# Supplementary Note: Sequence Changes in a Two-Helix Minibinder Interface Against a Response Regulatory Domain

The target is a response regulatory domain-containing protein from Bacteria candidate phyla. Domains of this family typically receive a phosphoryl signal in bacterial two-component signalling. The binder is a 76-residue minibinder.

Target sequence: MKHILLVDDEPELLQMLSSHFADRYTIDTATSSAAAVARFIQRRPDVVFLDVNMPGTSGVHVLKLFQEADPRVPVIMVTANSEIRIADECLKSGAFGWVPKPPRLVYMDHMAAMAMDQRRK

Starting binder sequence: MSKQPIPYDGGTVTVNLSEFTDEQKKEDVREIVEAAEQLRRNGLRRLLRILVRFFLEWLAEIGDPNVTVEITEDEQ

Predicted complex (target, then binder):
């Protein structure tokens, strides 16, 4: 099964997203940037959903680190509407795309599928 | 003292966990240490260097004044 890493500081959101994806994907979750980096490096996911705005270290910094570690892994940023300027910076830094908060599950399904199709090419 | 050495390509970074005031941050450090040791055992030096750099930047960002970080360089 393909592997998704979900990164967000809201545990309830991660639980809901994990439940949504679990029948189709292997899911890892992280509630902090440190946990996200550790897990990404130990076991490369096929797709990352990465919250832009986490306590401590910004999602943009984490995106750049993931791209340095393995640029083949598509990273989809999860952003609040008030962070559209940051989302543009993320795309310029190599993000595959972005999803606004609150995330719609159908849209997340489409983004994951598109990102995984890009990897095969 | 609860010292946690993190190997990297140029040596070892040691963090004193007993001085953290936040239990979640202690757990994050433990997870980074485990990842670093796995990378070192598998000879994944580039990834280890990236992880250590992130970790040092992350430690500076959380800014706990009681945290002691020691860097011990391997012989070149």
């Amino acid at each position: 099964m393909k592997h998704i890493l979900l990164v967000d500081d809201e545990p309830e959101l991660l639980q809901m997203l994990s439940s949504h994806f679990a029948d189709r994907y292997t899911i890892d979750t992280a509630t902090s940037s440190a946990a996200a980096v550790a897990r990404f490096i130990q076991r490369r996911p096929d797709v990352v959903f990465l919250d832009v705005n986490m306590p401590g270290t910004s999602g943009v910094h984490v995106l750049k680190l993931f791209q340095e570690a393995d640029p083949r892994v598509p990273v989809i940023m999860v952003t609040a509407n008030s962070e559209i300027r940051i989302a543009d910076e993320c795309l310029k830094s190599g993000a595959f795309g972005w999803v606004p908060k609150p995330p719609r599950l159908v849209y997340m399904d489409h983004m994951a599928a598109m990102a995984m199709d890009q990897r095969r090419k | 003292m609860s010292k946690q050495p993190i190997p990297y390509d140029g040596g070892t970074v040691t963090v004193n966990l007993s001085e953290f005031t936040d239990e979640q941050k202690k757990e994050d450090v433990r997870e980074i240490v485990e990842a670093a040791e796995q990378l070192r055992r598998n000879g994944l030096r580039r990834l280890l260097r990236i992880l250590v750099r992130f970790f040092l930047e992350w430690l500076a960002e959380i800014g706990d004044p009681n945290v002691t970080v020691e860097i011990t360089e391997d012989e070149q």

The site on the target is mostly helical. S33, A34, A35, V37, A38, R39, I41 and Q42 form one stretch, with S32 and R44 in the loops beside it; H61, L65, E68 and A69 form a second, and G56 lies in another loop. The surface mixes small and greasy residues with a few charged ones, notably R39, R44 and E68.

The binder meets this site with two helices. On helix 1, D28 hydrogen-bonds to S32, E31 forms a salt bridge with R39, I32 lies against A34, A35 against A38 and Q42, Q38 hydrogen-bonds to Q42, and L39 covers I41. On helix 2, R46 hydrogen-bonds to the backbone of E68 and A69, L47 touches A69, I50 contacts L65, E68 and A69, and L51 meets I41. Further along, R53 pairs with E68, F54 sits among S33, A34, V37 and L65, E57 hydrogen-bonds to H61, W58 covers A34, and E61 rests on G56.

Structures and binding outcomes here are all computed, not measured, and may be mistaken. Each variant is built on the best design so far and replaces it only if it comes out ahead.

## 1. A35->S and I50->H

The first substitution puts a small polar residue at position 35 of the binder, where alanine lies against the target's A38 and Q42. The second replaces I50, which contacts L65, E68 and A69, with histidine.

This variant is expected to be a far weaker binder, and the starting design stays in place. Neither new side chain is given a reliable position against the target. A likely factor is the loss of greasy surface at 50, though the two changes cannot be separated.

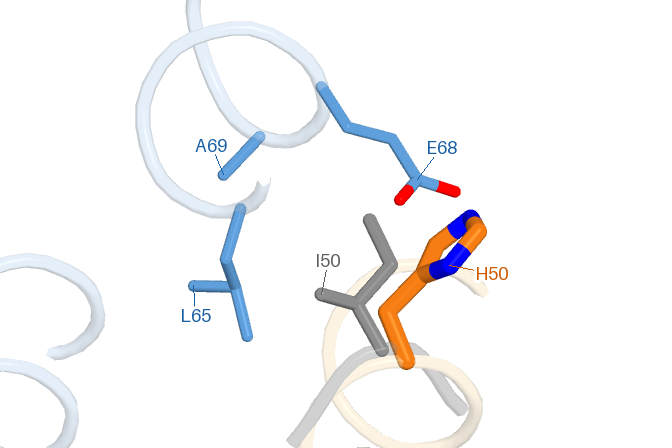
Close-up of I50->H laid onto the earlier design's pose, with the old side chain gray, the new one orange and the target's L65, E68 and A69 blue. In every panel, a dashed line is a polar contact in that particular model; the text follows the consensus of the predictions, so the two can differ.

## 2. E31->Y and R53->H

Both substitutions fall on charged binder residues. E31 contacts A35 and forms a salt bridge with the target's R39; R53 forms one with E68.

The prediction places this variant far behind, so it is not carried forward. Y31 lies against A34 and A35 but has no charge to offer R39, and H53 makes no lasting contact with the target. Losing two salt bridges at once probably accounts for much of the drop.

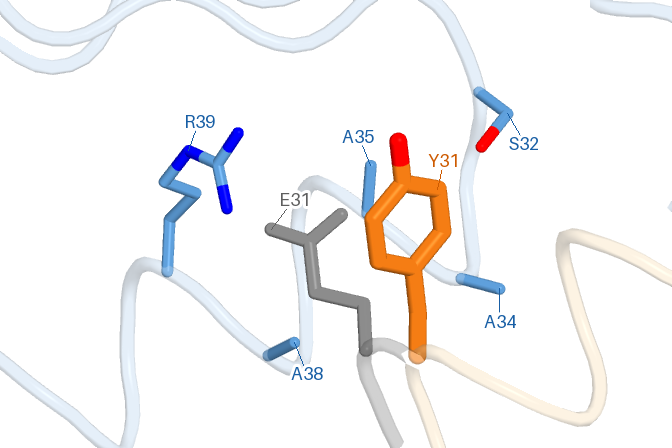
Close-up of E31->Y with the target's S32, A34, A35, A38 and R39.

## 3. L51->K and R53->G

L51 on helix 2 covers the target's I41, and lysine would put a positive charge there. R53, the partner of E68, becomes glycine, which has no side chain.

This variant too comes out far behind in the prediction, and the best design so far is unchanged. The model cannot place either new residue with confidence. Lysine is a poor match for greasy I41, and glycine cannot pair with E68; either could contribute.

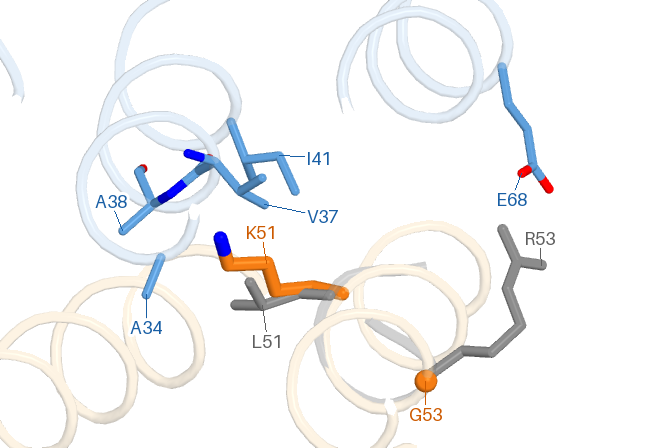
Close-up of L51->K and R53->G laid onto the earlier design's pose, with the target's A34, V37, A38, I41 and E68.

## 4. A35->I and E61->V

Position 35 returns, now with a larger greasy side chain in place of the alanine that touches A38 and Q42. Near the end of helix 2, E61, which rests on the target's G56, becomes valine.

The variant is expected to be a weaker binder, by a plain rather than a large margin, and is set aside. I35 still touches A38 and Q42, and V61 still touches G56. The one listed loss is the hydrogen bond from the binder's Q38 to Q42. The extra bulk at 35 may be unwelcome, but the contacts explain little.

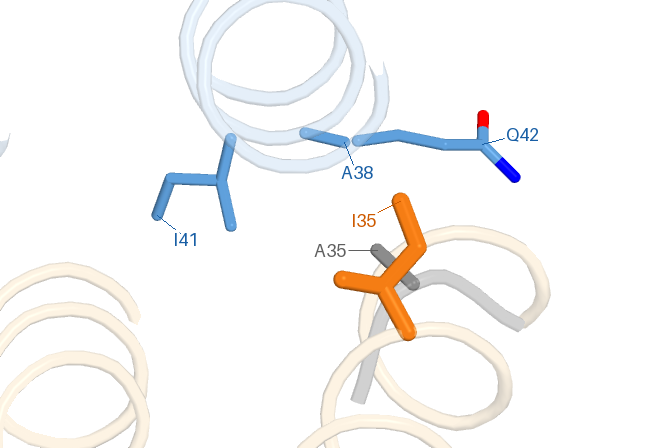
Close-up of A35->I with the target's A38, I41 and Q42.

## 5. F54->Y and E57->D

F54 sits among the target's S33, A34, V37 and L65, and tyrosine adds a hydroxyl to its ring. E57, which hydrogen-bonds to H61, becomes aspartate, with the same charge on a shorter side chain.

Predicted binding is far weaker, and neither change is kept. Y54 gains hydrogen bonds to S33 and to the backbone of A34, and also touches H61, yet these additions do not rescue the variant. D57 hardly reaches H61, which fits its shorter length. How much each change costs is unresolved.

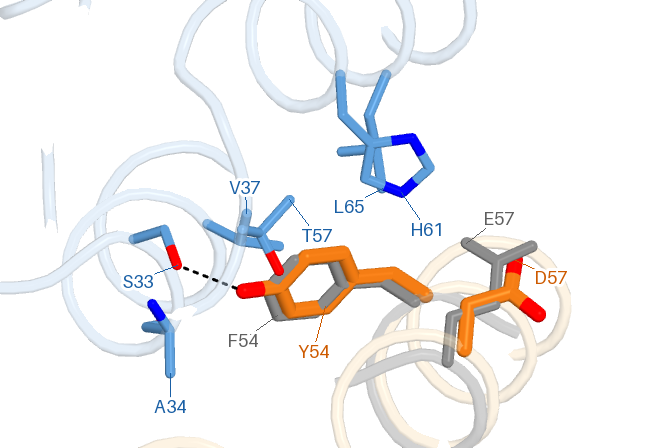
Close-up of F54->Y and E57->D with the target's S33, A34, V37, T57, H61 and L65.

## 6. N42->R and L47->D

N42, at the end of helix 1, has no lasting contact with the target; arginine is longer and positively charged. On helix 2, L47 touches A69, and aspartate trades its greasy surface for a negative charge.

This variant comes out ahead in the prediction and becomes the best design so far, carrying both substitutions. R42 hydrogen-bonds to the backbone of Q42 on the target, while D47 forms a salt bridge with R44 and touches I41. F54 also picks up T57, although Q38 loses its hydrogen bond to Q42. The new charge pairing with R44 is a plausible source of the gain, but R42 arrives alongside it.

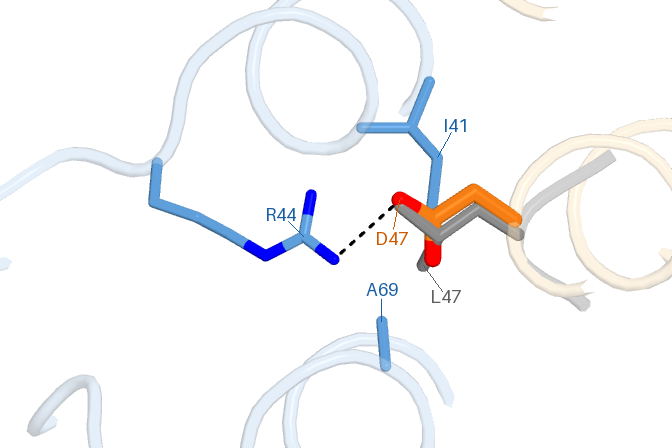
Close-up of L47->D with the target's I41, R44 and A69.

## 7. D28->L and R42->H

D28 hydrogen-bonds to the target's S32 and touches A34; leucine keeps some bulk but loses the charge and the polar group. The recently introduced R42, which hydrogen-bonds to the backbone of Q42, becomes histidine.

The variant is expected to be a far weaker binder, so D28 and R42 both remain. Neither replacement has a dependable modelled position. Leucine cannot make the hydrogen bond to S32, which may be part of the reason.

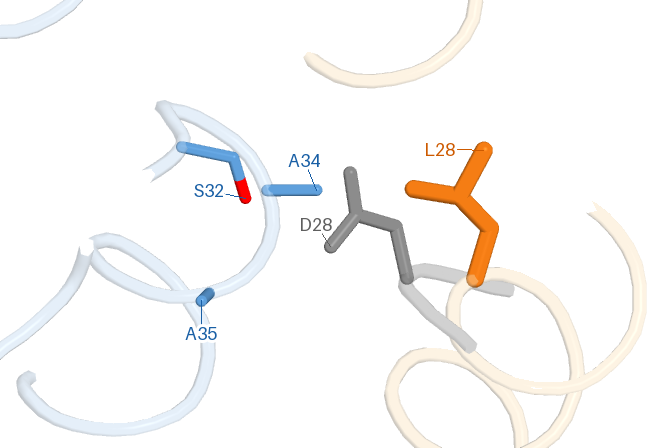
Close-up of D28->L with the target's S32, A34 and A35.

## 8. P7->I and E34->A

These two positions lie away from the contacts. P7 is in the first strand of the binder and E34 is on helix 1, and neither has a lasting contact with the target. One substitution swaps proline for a greasy, branched residue; the other removes a negative charge.

In the prediction this variant comes out ahead, and both substitutions are carried forward. I7 and A34 of the binder still make no lasting contact with the target, so the interface does not explain the gain. An effect on the binder's own fold is possible but not shown.

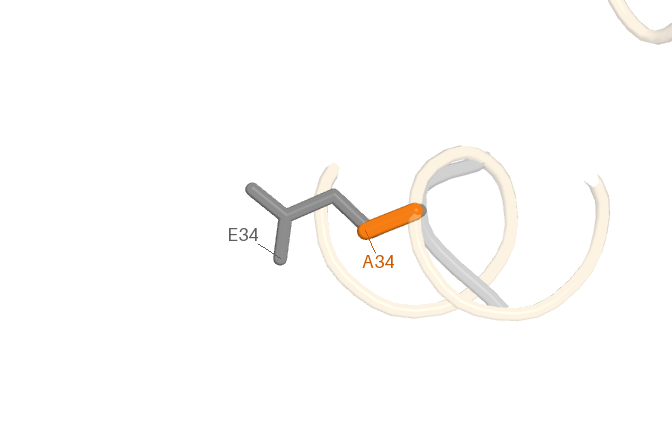
Close-up of E34->A, with no target residue close enough to be drawn.

## 9. L39->Y and F54->Y

Two greasy positions receive tyrosine. L39 on helix 1 covers the target's I41, and F54 on helix 2 sits among S33, A34, V37 and L65.

The outcome is a large predicted loss, and the best design so far stands. This time the model finds no trustworthy placement for either tyrosine. Added polarity in two greasy contacts may be the trouble, though the pair leaves the blame shared.

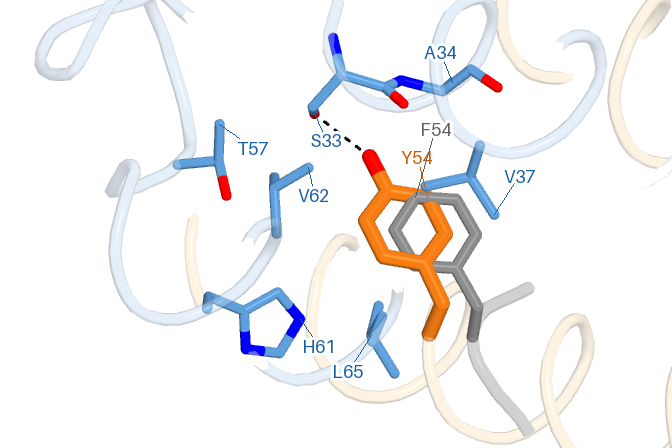
Close-up of F54->Y with the target's S33, A34, V37, T57, H61, V62 and L65.

## 10. A35->Q and W58->V

Here A35, against A38 and Q42, gives way to a longer polar residue. W58, whose large aromatic side chain covers the target's A34, shrinks to valine.

This variant falls far behind in the prediction and is dropped. Both new side chains are left without a reliable position. Glutamine is much larger than alanine and valine much smaller than tryptophan, so a mismatch in size at either position could contribute.

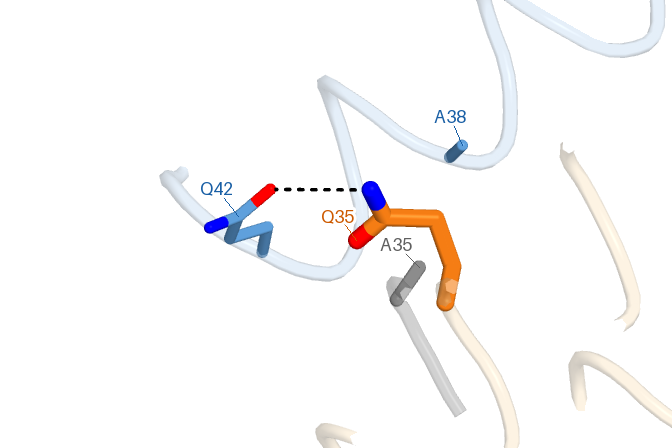
Close-up of A35->Q with the target's A38 and Q42.

## 11. I50->V and F54->Y

I50 contacts L65, E68 and A69, and valine is the same kind of residue with one carbon fewer. F54->Y appears again, now beside this milder change.

The variant is expected to be a weaker binder, plainly though not drastically, and the best design so far keeps I50 and F54. V50 holds on to L65 but loses E68 and A69, in keeping with its smaller size. Y54 again hydrogen-bonds to S33 and to the backbone of A34, while W58 loses its contact with A34.

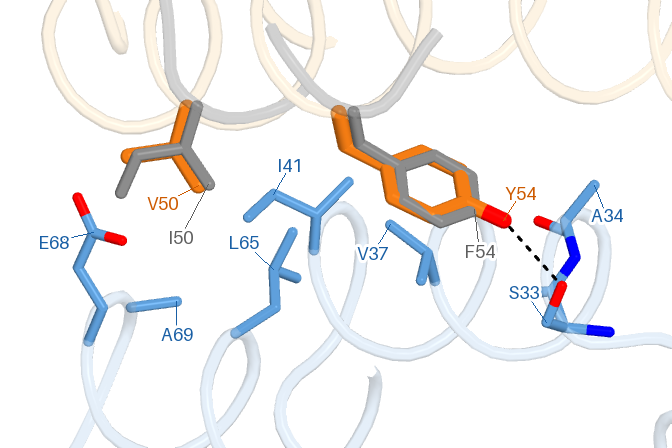
Close-up of F54->Y and I50->V with the target's S33, A34, V37, I41, L65, E68 and A69.

## 12. I32->L and A35->L

Both substitutions keep helix 1 greasy. I32 lies against the target's A34, and leucine has the same size but a different shape. A35, against A38 and Q42, becomes considerably larger.

Predicted binding drops by a large margin, and neither leucine is carried forward. L32 still meets A34, and L35 even adds I41 to its contacts. Elsewhere, E31 loses A35, Q38 loses Q42, and R42 loses its hydrogen bond to the backbone of Q42. The bulk of L35 may disturb these neighbors, but L32 could also play a part.

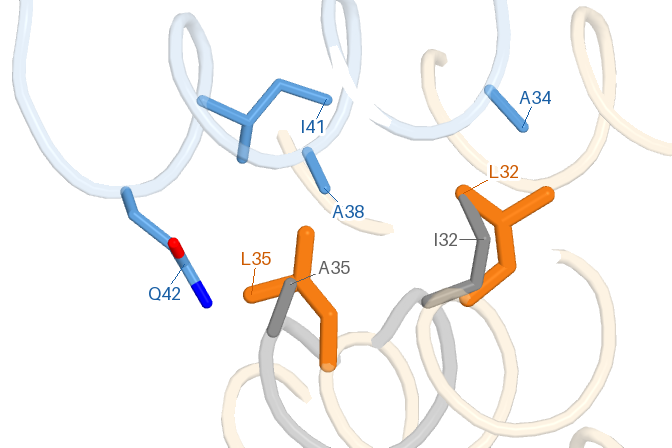
Close-up of A35->L and I32->L with the target's A34, A38, I41 and Q42.

## 13. I32->H and L51->F

I32, against A34, becomes a polar ring. L51, against I41, becomes a greasy ring larger than the leucine it replaces.

The variant comes out far behind, and I32 and L51 stay. No confident arrangement emerges for H32 or F51. Histidine's polarity suits A34 poorly, and phenylalanine may be too large beside I41; the pair does not show which matters more.

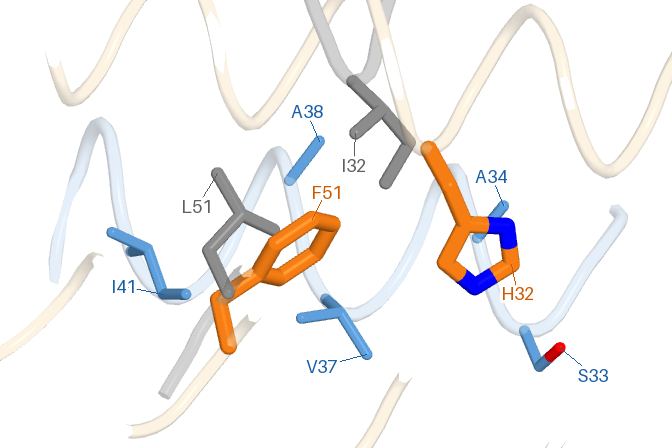
Close-up of L51->F and I32->H with the target's S33, A34, V37, A38 and I41.

## 14. E31->Q and R42->E

E31 contacts A35 and A38 and forms a salt bridge with R39; glutamine is similar in size but neutral. R42, which hydrogen-bonds to the backbone of Q42, has its charge reversed.

This variant is predicted to bind less well, a plain step down, and is not kept. Q31 touches only A35, and E42 has no lasting contact. Q38 regains a hydrogen bond to Q42, but D47 and L51 both lose I41. The missing charge at 31 offers a simple partial explanation.

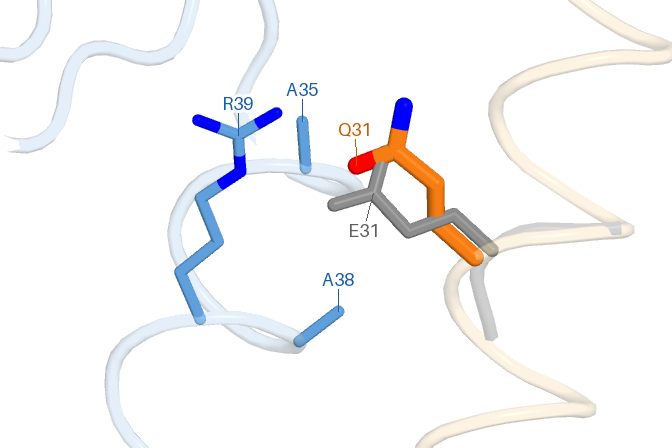
Close-up of E31->Q with the target's A35, A38 and R39.

## 15. E31->R and R53->Q

The charge at position 31 is now reversed, opposite the target's R39. R53, the salt-bridge partner of E68, becomes neutral glutamine.

Expected binding is far weaker, leaving the best design so far as it was. R31 touches A35 but sits close to R39, a positive charge beside another, and Q53 has no lasting contact. Q38 again gains a hydrogen bond to Q42, while D47 and L51 lose I41. Repulsion at R39 and the lost pairing with E68 are both likely contributors.

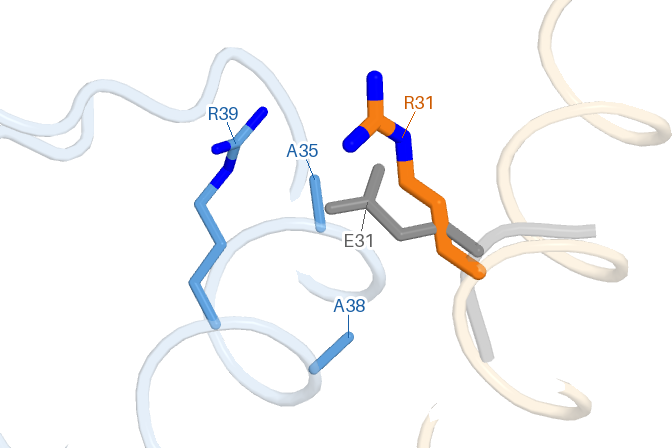
Close-up of E31->R with the target's A35, A38 and R39.

## 16. L39->F and F54->I

Greasy residues replace greasy residues here. L39, on I41, gains an aromatic ring, and F54, among S33, A34, V37 and L65, loses one.

The variant lands far behind in the prediction, and both original residues are retained. The model does not settle on a position for F39 or I54. Greasy character alone seems not to be enough; size and shape probably matter too.

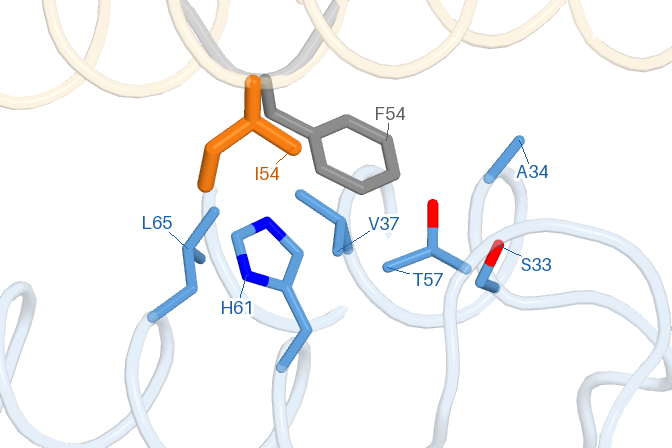
Close-up of F54->I laid onto the earlier design's pose, with the target's S33, A34, V37, T57, H61 and L65.

## 17. Q38->R and D74->N

Q38 on helix 1 touches the target's Q42, and arginine is longer and positively charged. D74, in a loop near the end of the binder, has no lasting contact and loses its negative charge.

This variant is expected to be a stronger binder, so it becomes the best design so far with both substitutions. R38 hydrogen-bonds to Q42, and I50 gains contact with I41. N74 remains clear of the target. The hydrogen bond may help, but the contribution of D74->N is unknown.

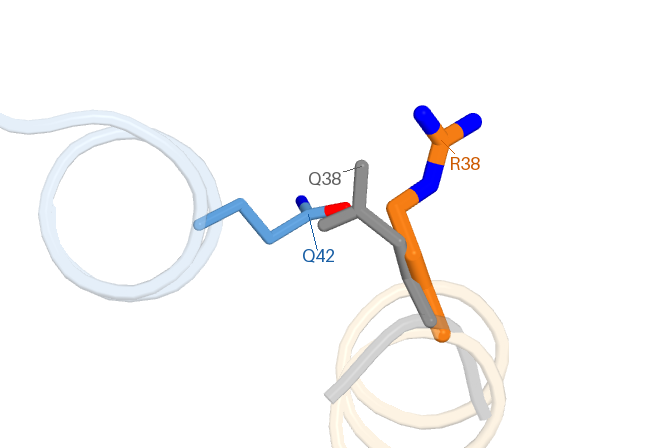
Close-up of Q38->R with the target's Q42.

## 18. Q4->R and R45->K

Neither position touches the target for long. Q4, in the first strand, gains a positive charge; R45, on helix 2, keeps its charge on a different side chain.

The prediction shows essentially no change, and the variant is not adopted. R4 and K45 stay without lasting contacts. F54 gains T57, with no visible benefit.

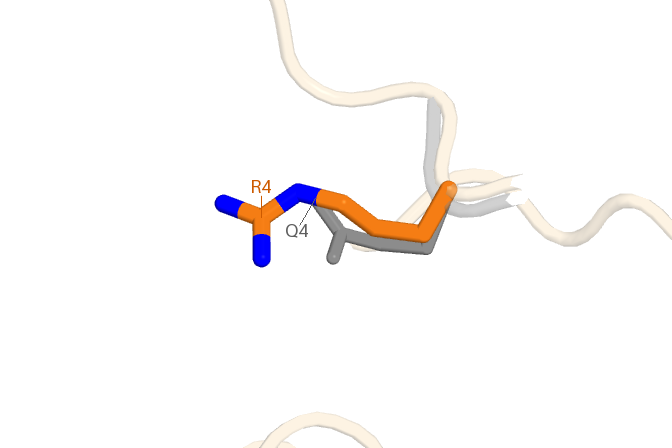
Close-up of Q4->R, with no target residue close enough to be drawn.

## The final design

The overall best is the design reached with Q38->R and D74->N. It also carries N42->R, L47->D, P7->I and E34->A, and it is predicted to bind far more strongly than the starting design.

Final binder sequence: MSKQPIIYDGGTVTVNLSEFTDEQKKEDVREIVAAAERLRRRGLRRDLRILVRFFLEWLAEIGDPNVTVEITENEQ

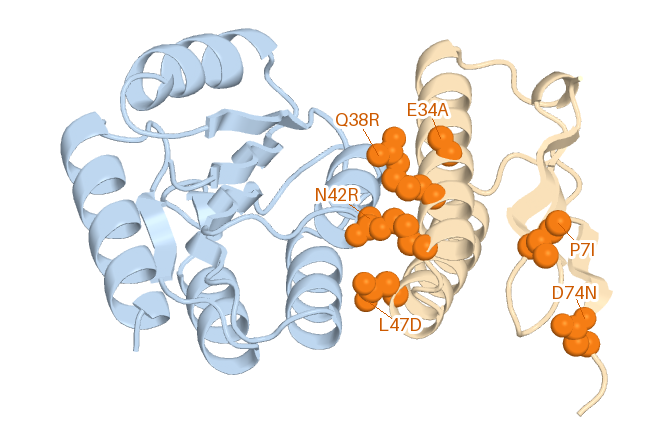
The whole final complex, with the target pale blue, the binder pale orange and the side chains that differ from the start shown as orange spheres.

## What this target wants from a binder

The predictions favor a greasy core edged with matched charges. At binder position 54, phenylalanine is preferred: tyrosine and isoleucine both appear only in variants that fall behind, even when tyrosine adds hydrogen bonds. I32, L39, I50 and L51 also look best left alone, since polar, resized and reshaped replacements all accompany losses. W58 covers A34, and its one replacement, valine, does no better. Position 35 seems to want alanine, as serine, glutamine, isoleucine and leucine all come with weaker predicted binding.

Charge should answer charge. A negative residue at 31 suits R39, one at 47 suits R44, and a positive residue at 53 suits E68. D28 and E57 appear worth keeping for their hydrogen bonds to S32 and H61. Arginine at 38 and 42 adds polar contacts around Q42, and both arrive in variants that come out ahead. R46, which hydrogen-bonds to the backbone of E68 and A69, is never varied, so its importance is inferred from contacts alone.

The main things to avoid are bulk at 35, polar groups in the greasy core, and neutral or like-charged residues facing R39 or E68. Positions away from the interface can still matter, as P7->I with E34->A suggests, for reasons the contacts do not reveal. Since every variant pairs two substitutions, these lessons describe patterns across variants, not the measured worth of any single residue.